The target is the HipA N-terminal subdomain 1 domain-containing protein from Rhodobacterales.

Target sequence: MLFTARHGLSQSQIAFVRYPDLSALPDRPGLFALLGPRSAGQAGPLYFGHADHSMLRQIPQDPGFGHAIRRGLTGFAAAYLPSGVDPRALVDALAANYDAPVNAAAHALAEIEHAQAKIHKKSRARQLIAH

Starting nanobody sequence: QVQLVESGGGLVQAGGSLRLSCAASGFTFEIYDVAWYRQAPGKEREWVAAINIFVGATRYADSVKGRFTISRDNAKNTVYLQMNSLKPEDTAVYYCNVQAIDDGDRVYTYWGQGTQVTVSA

Computed backbone of the complex, before any changes:
């Protein structure tokens, strides 16, 4: 199956191989997609990530994995890590292009936590001035 | 204590049928996926079929599509593999593979001890 990463006006198509189960995953580095129910009940990407050493061992410990399971994870897809590209940037581009809900929820939570940290710093500064 | 018990293996003639069972007990975590794997002598273990417990979706290897059916008990603690139109190349030890998740989102993998299926010509 093909997934497209968009970079402004440029785009890359990446060939992913389907794997039906966690225990069937290859013991190698890679880009991965966690697949499950999307619109109309068809399987599609819930989450994109990467493993620098072993997808078989690292996917079970990825913070997106439990969230994908809770959304009805039914399959996996994997590709080789491209040379000369930051895999984190590539994962972000894939997740954005497909509106992967687990990546989107993780990004939204991080933005809320960042905004809350700024509010907390302002409150502490006001407390110190008052004393 | 966690236990997975496969049963239903045996000797059958080509064209015959068997039903394998995977009974899970002692789990304190949520089982979300149950699969069958098989391993013939001198070969690597291969995936055969799986069922997602949360959504009920079933998946099959191309070599068994239309012949094998995976299903679950309504109580969700036993999974079956109905094997029809059996061929000698289906001869293998069949293993139940269970994926479970705890309330901290950690994932655990369990394997049964296997049940022998022998299909004679």
């Amino acid at each position: 199956m093909l997934f497209t990463a968009r970079h402004g006006l440029s785009q890359s198509q990446i060939a992913f191989v389907r794997y039906p189960d966690l225990s069937a995953l290859p013991d190698r580095p890679g880009l991965f997609a966690l697949l499950g129910p999307r619109s109309a009940g068809q399987a599609g990407p819930l989450y994109f990530g990467h493993a620098d050493h072993s997808m078989l061992r690292q996917i079970p410990q990825d913070p997106g994995f439990g969230h994908a399971i809770r959304r009805g994870l039914t399959g996996f897809a994997a590709a080789y890590l491209p040379s000369g590209v930051d895999p984190r940037a590539l994962v972000d581009a894939l997740a954005a292009n497909y509106d992967a809900p687990v990546n989107a929820a993780a990004h939204a939570l991080a933005e809320i936590e960042h905004a809350q940290a700024k509010i907390h710093k302002k409150s502490r500064a006001r407390q110190l001035i008052a004393h | 204590q966690v236990q997975l018990v496969e049963s239903g293996g045996g000797l059958v003639q080509a064209g015959g049928s068997l039903r394998l069972s995977c009974a899970a007990s002692g789990f304190t975590f949520e089982i979300y996926d149950v699969a069958w794997y098989r391993q013939a002598p001198g070969k690597e273990r291969e995936w055969v079929a799986a069922i997602n417990i949360f959504v009920g979706a079933t998946r099959y290897a191309d070599s068994v599509k239309g012949r094998f059916t995976i299903s679950r008990d309504n109580a969700k603690n036993t999974v079956y593999l109905q094997m029809n139109s059996l061929k000698p190349e289906d001869t293998a030890v069949y293993y139940c593979n269970v994926q479970a998740i705890d309330d901290g989102d950690r994932v655990y993998t369990y394997w049964g001890q296997g049940t022998q299926v022998t299909v004679s010509a």

Every structure, gain, loss and lack of effect described here was estimated by computation rather than measured.

## Step 1: R59S, V107Y and T109A

Together, R59S, V107Y and T109A were predicted to be very harmful relative to the starting nanobody, which remained the reference. The binder's Arg59, in CDR2, had formed a salt bridge with target Asp21 and hydrogen bonds to the backbone of Pro20 and Thr74. In CDR3, Val107 had rested against target Phe65, while Thr109 made little contact. The variant could not be placed reliably. Serine's lack of charge and reach may have contributed, but no edit was isolated.

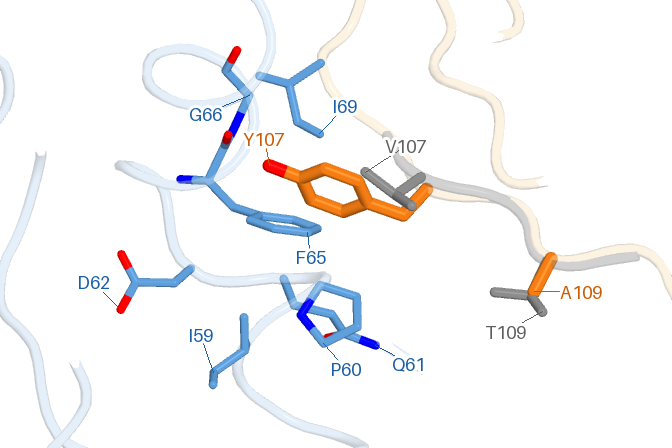
V107Y and T109A, overlaid on the reference pose, with old side chains gray, new ones orange and target residues, including Pro60 and Phe65, blue. The close-ups each come from a single predicted structure, whose polar contacts are dashed; a bond that most other predictions lack is treated as absent in the text.

## Step 2: E30Y, D33Y and V55L

The combination of E30Y and D33Y in CDR1 with V55L in CDR2 was predicted to be harmful and was dropped. Tyr33 hydrogen-bonded to target Asp21, and Leu55 reached target Gly72. However, Tyr30 could not replace Glu30's salt bridge with target Arg70, and binder Arg59 lost its bridge to Asp21. These losses may have outweighed the new contacts.

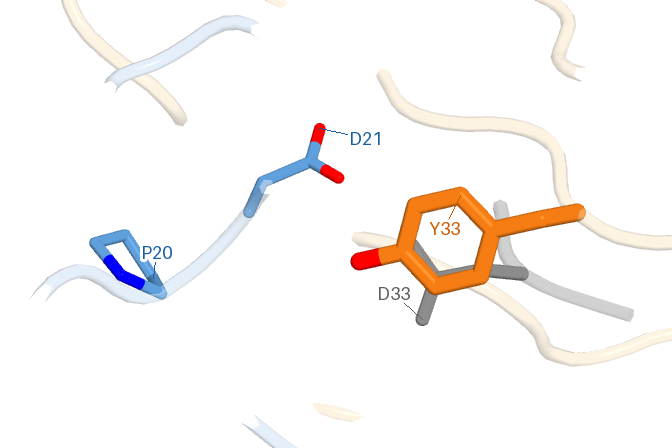
D33Y beside target Pro20 and Asp21.

## Step 3: E30K, D33S and R59L

A strongly harmful effect was predicted for E30K, D33S and R59L, so the reference stood. No dependable binding pose emerged. The edits removed the binder's salt-bridge partners for target Arg70 and Asp21 and put a positive lysine near Arg70, any of which could have mattered.

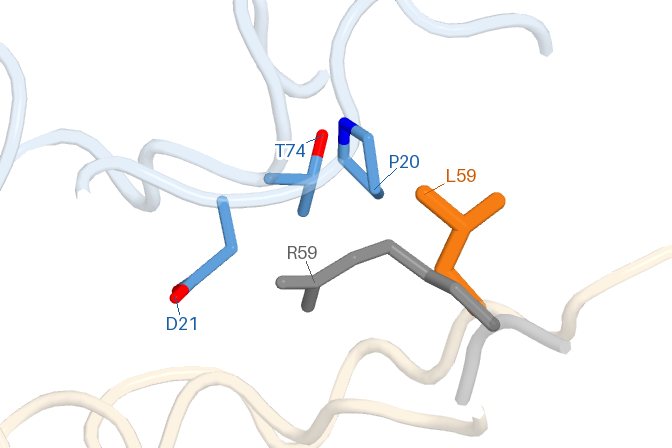
R59L with target Pro20, Asp21 and Thr74.

## Step 4: I101L

The CDR3 edit I101L was predicted to be very harmful and was not kept. Ile101 had lain against Gly66, Ile69 and Arg70 on a target helix. The leucine variant had no trustworthy pose, so contacts could not explain why such a conservative change cost so much.

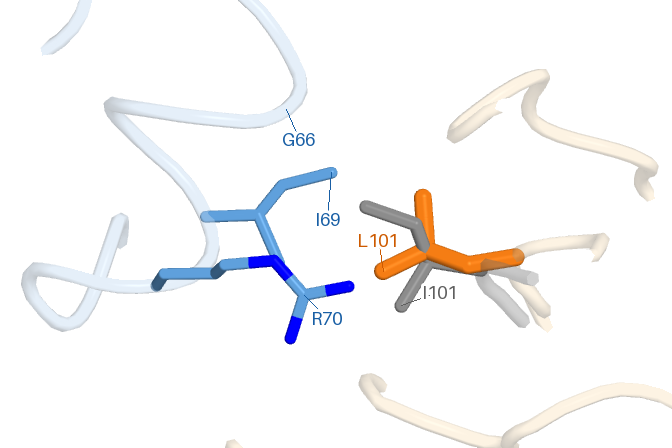
I101L near target Gly66, Ile69 and Arg70.

## Step 5: D33N

In CDR1, D33N was predicted to be helpful and gave a new reference. Asp33 had held a negative charge close to that of target Asp21, whereas the similarly sized, neutral asparagine formed a hydrogen bond with it. Relief of this repulsion probably outweighed the loss of binder Asn52's packing against target Thr74 and binder Gln99's hydrogen bond to target Ser23.

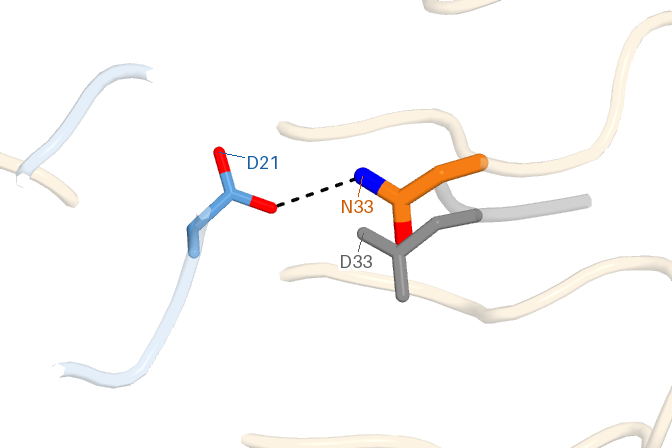
D33N next to target Asp21.

## Step 6: Q99K

The prediction for Q99K, in CDR3, was that it would be severely harmful, and glutamine was retained. Gln99 had packed against target Leu22, but the lysine variant could not be positioned with confidence. A charged group may be hard to accommodate beside that hydrophobic residue.

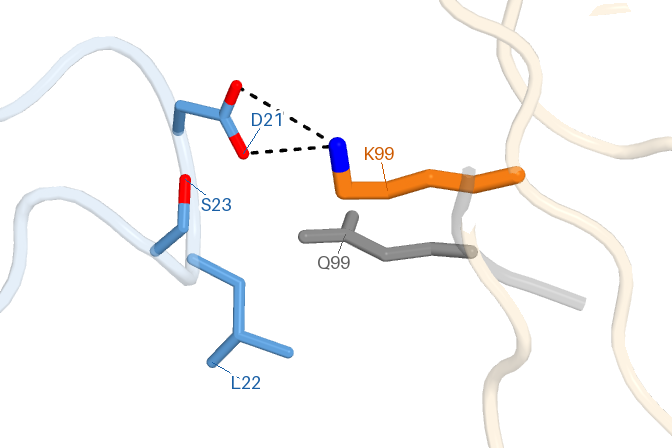
Q99K with target Asp21, Leu22 and Ser23.

## Step 7: I101L with Asn33

Repeated on the reference carrying Asn33, I101L was predicted to be harmless, though it offered no gain and was not adopted. Leu101 kept the contact with target Ile69 but not those with Gly66 and Arg70. The contrast with step 4 suggested that tolerance of leucine depended on the rest of the interface.

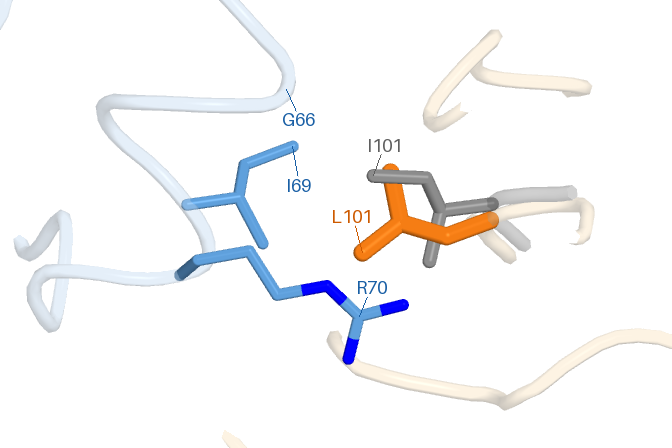
I101L alongside target Gly66, Ile69 and Arg70.

## Step 8: R106P

R106P was predicted to be harmful and was discarded. Arg106 had only grazed target Pro60 and Gln61, and proline was equally peripheral. Its CDR3 neighbours suffered instead: Ile101 lost its packing against target Ile69 and Arg70, and Asp105 against target Gly66. Proline's constrained backbone may have reshaped the loop.

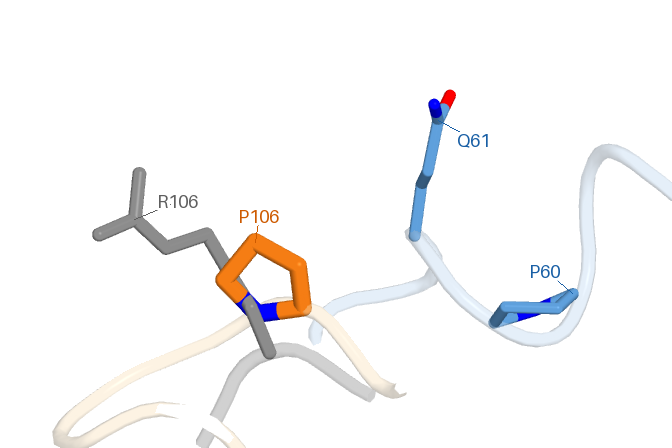
R106P near target Pro60 and Gln61.

## Step 9: Y32W

The CDR1 edit Y32W was predicted to be helpful and joined D33N in the reference. Tyr32 had packed only against target Ile69, while tryptophan also reached Phe65 and Leu73. Its larger ring system probably covered this hydrophobic patch more completely.

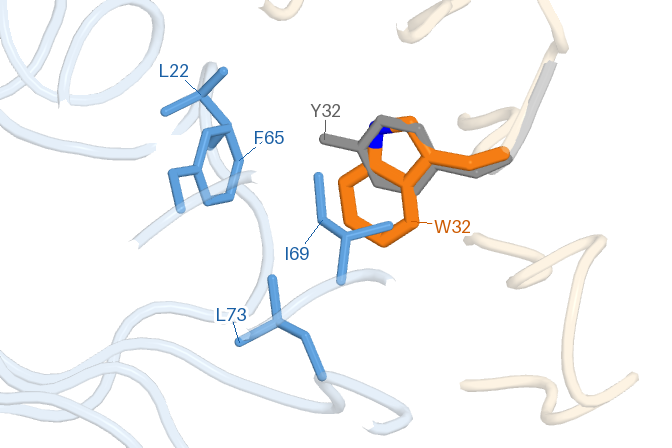
Y32W with target Leu22, Phe65, Ile69 and Leu73.

## Step 10: N33S, F54W and V107E

Combining N33S, F54W and V107E was predicted to be highly harmful, and none was kept. Asn33 had hydrogen-bonded to target Asp21, Phe54 in CDR2 had touched target Ile69, and Val107 had packed against target Pro60 and Phe65. The variant lacked a reliable pose. A carboxylate in valine's nonpolar site was a plausible cause, as were the shorter serine and bulkier tryptophan.

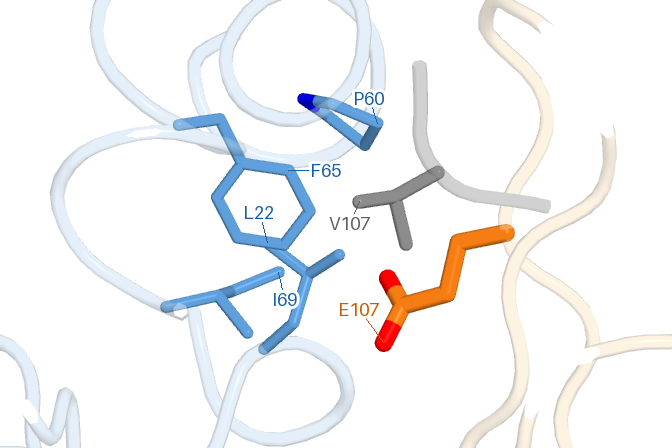
V107E with target Leu22, Pro60, Phe65 and Ile69.

## Step 11: R106Y

R106Y was predicted to be harmless but no improvement, leaving the reference unchanged. Tyrosine, like arginine, merely brushed target Pro60 and Gln61. This supported the idea that proline had acted through the binder's backbone rather than through the loss of charge.

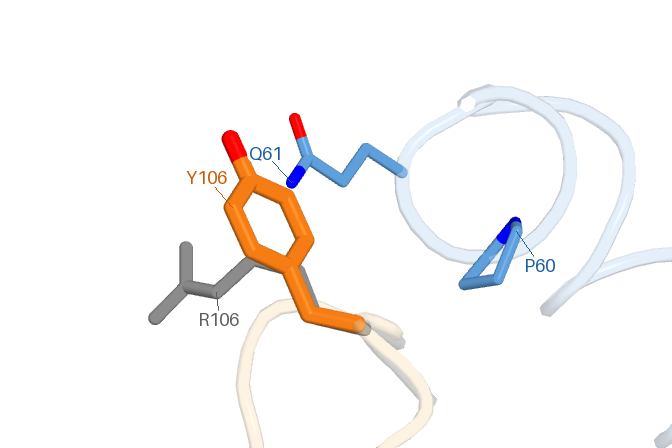
R106Y beside target Pro60 and Gln61.

## Step 12: I101S

The edit I101S was predicted to be very harmful, so isoleucine stayed. Serine made no persistent target contact where Ile101 had met target Gly66, Ile69 and Arg70. A small polar side chain apparently could not supply the packing that leucine had partly preserved in step 7.

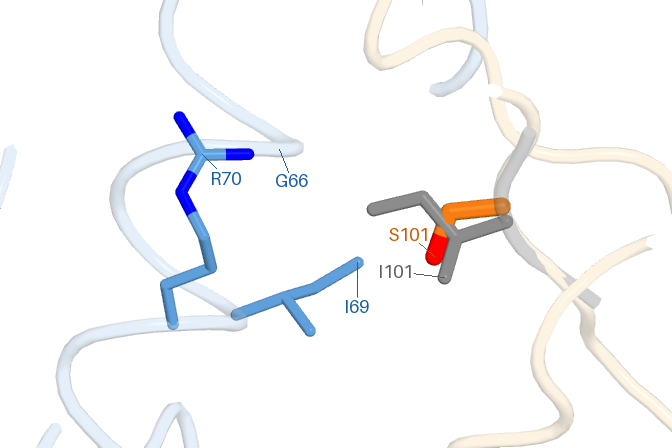
I101S near target Gly66, Ile69 and Arg70.

## Step 13: D102S, D105G and T109I

A helpful effect was predicted for the CDR3 edits D102S, D105G and T109I, and all entered the reference. Ile109 packed against target Leu22, which threonine had scarcely reached. Binder position 102 stayed marginal, and Gly105 gave up aspartate's salt bridge with target Arg70. Elsewhere, Gln99 gained a hydrogen bond to target Asp21, and Arg106 settled against target Gln61. Added hydrophobic contact or a more flexible loop could explain the gain, but the contributions were not separable.

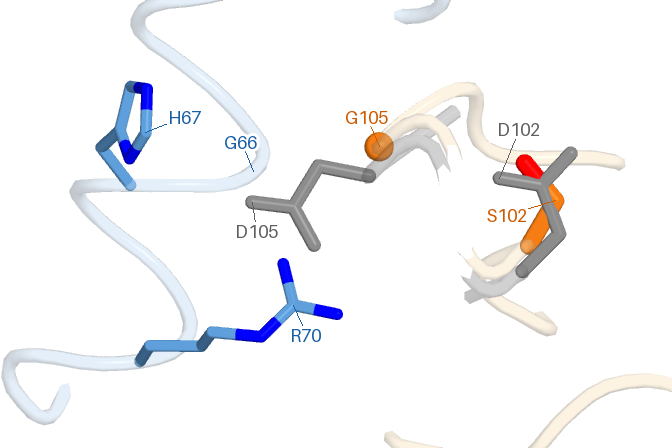
D105G and D102S with target Gly66, His67 and Arg70.

## Step 14: A35H, R106Q and V107L

Introduced together, A35H, R106Q and V107L were predicted to be strongly harmful and were rejected. His35 in CDR1 pressed against target Asp21, which alanine had hardly touched. Gln106 largely lost target Gln61, and Leu107 added contact with target Leu22. The binder shifted, breaking Asn33's hydrogen bond to Asp21 and framework Tyr37's packing against target Asp21 and Ser23. Crowding by the larger side chains may have been responsible.

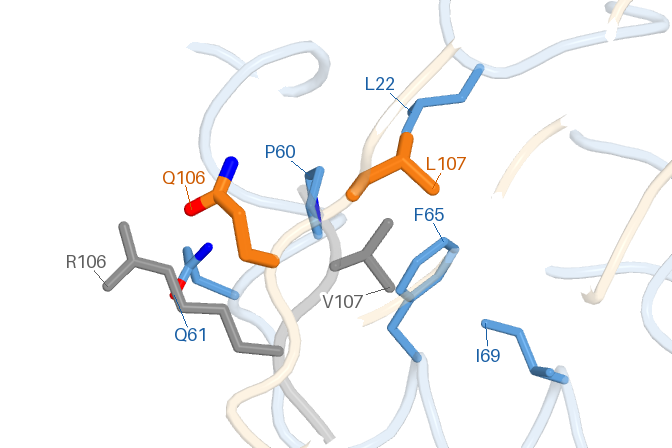
V107L and R106Q with target Leu22, Pro60, Gln61 and Phe65.

## Step 15: Q99K revisited

On the updated reference, Q99K was again predicted to be very harmful and was not retained. Lysine kept the contact with target Leu22 and replaced glutamine's hydrogen bond to Asp21 with a salt bridge. However, binder Asn33 and Arg59 lost their hydrogen bonds to target Asp21 and Pro20, respectively, and binder Tyr37 no longer packed against target Ala24. The new charge pair seemingly disturbed more than it added.

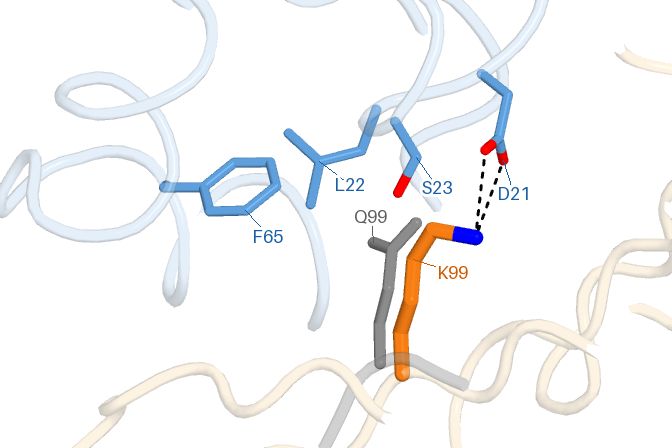
Q99K with target Asp21, Leu22, Ser23 and Phe65.

## The resulting design

The best design came from step 13 and carried Y32W, D33N, D102S, D105G and T109I. It was predicted to be far better than the start, with a confidently modelled interface.

Final sequence: QVQLVESGGGLVQAGGSLRLSCAASGFTFEIWNVAWYRQAPGKEREWVAAINIFVGATRYADSVKGRFTISRDNAKNTVYLQMNSLKPEDTAVYYCNVQAISDGGRVYIYWGQGTQVTVSA

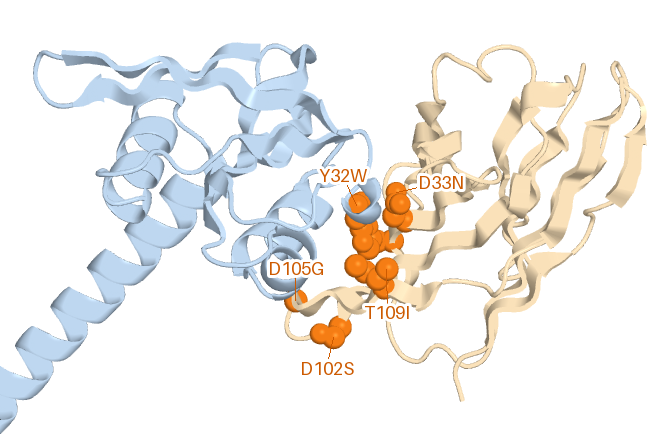
The final complex, with the target pale blue, the binder pale orange and the side chains changed from the start as orange spheres.

Around target Pro20 to Ala24, the predictions favored a polar network. Binder Asn33, Tyr37 and Gln99 hydrogen-bonded to target Asp21, Arg59 supplied its countercharge, and Asn97 bonded to target Ser23. The binder's Trp47, Ile109 and Trp111 packed along the same stretch.

From target Pro60 to Leu73, they favored aromatic side chains at binder positions 32 and 54 and aliphatic ones at 55, 101 and 107, with Asn52 and Val107 hydrogen-bonding to the target backbone. A salt bridge to target Arg70 appeared dispensable.

On the binder, they disfavored a negative charge at 33, lysine at 99, serine at 101 and proline at 106. Replacing Arg59 or Val107, or enlarging Ala35, also looked risky, although those edits were only tested in combination with others.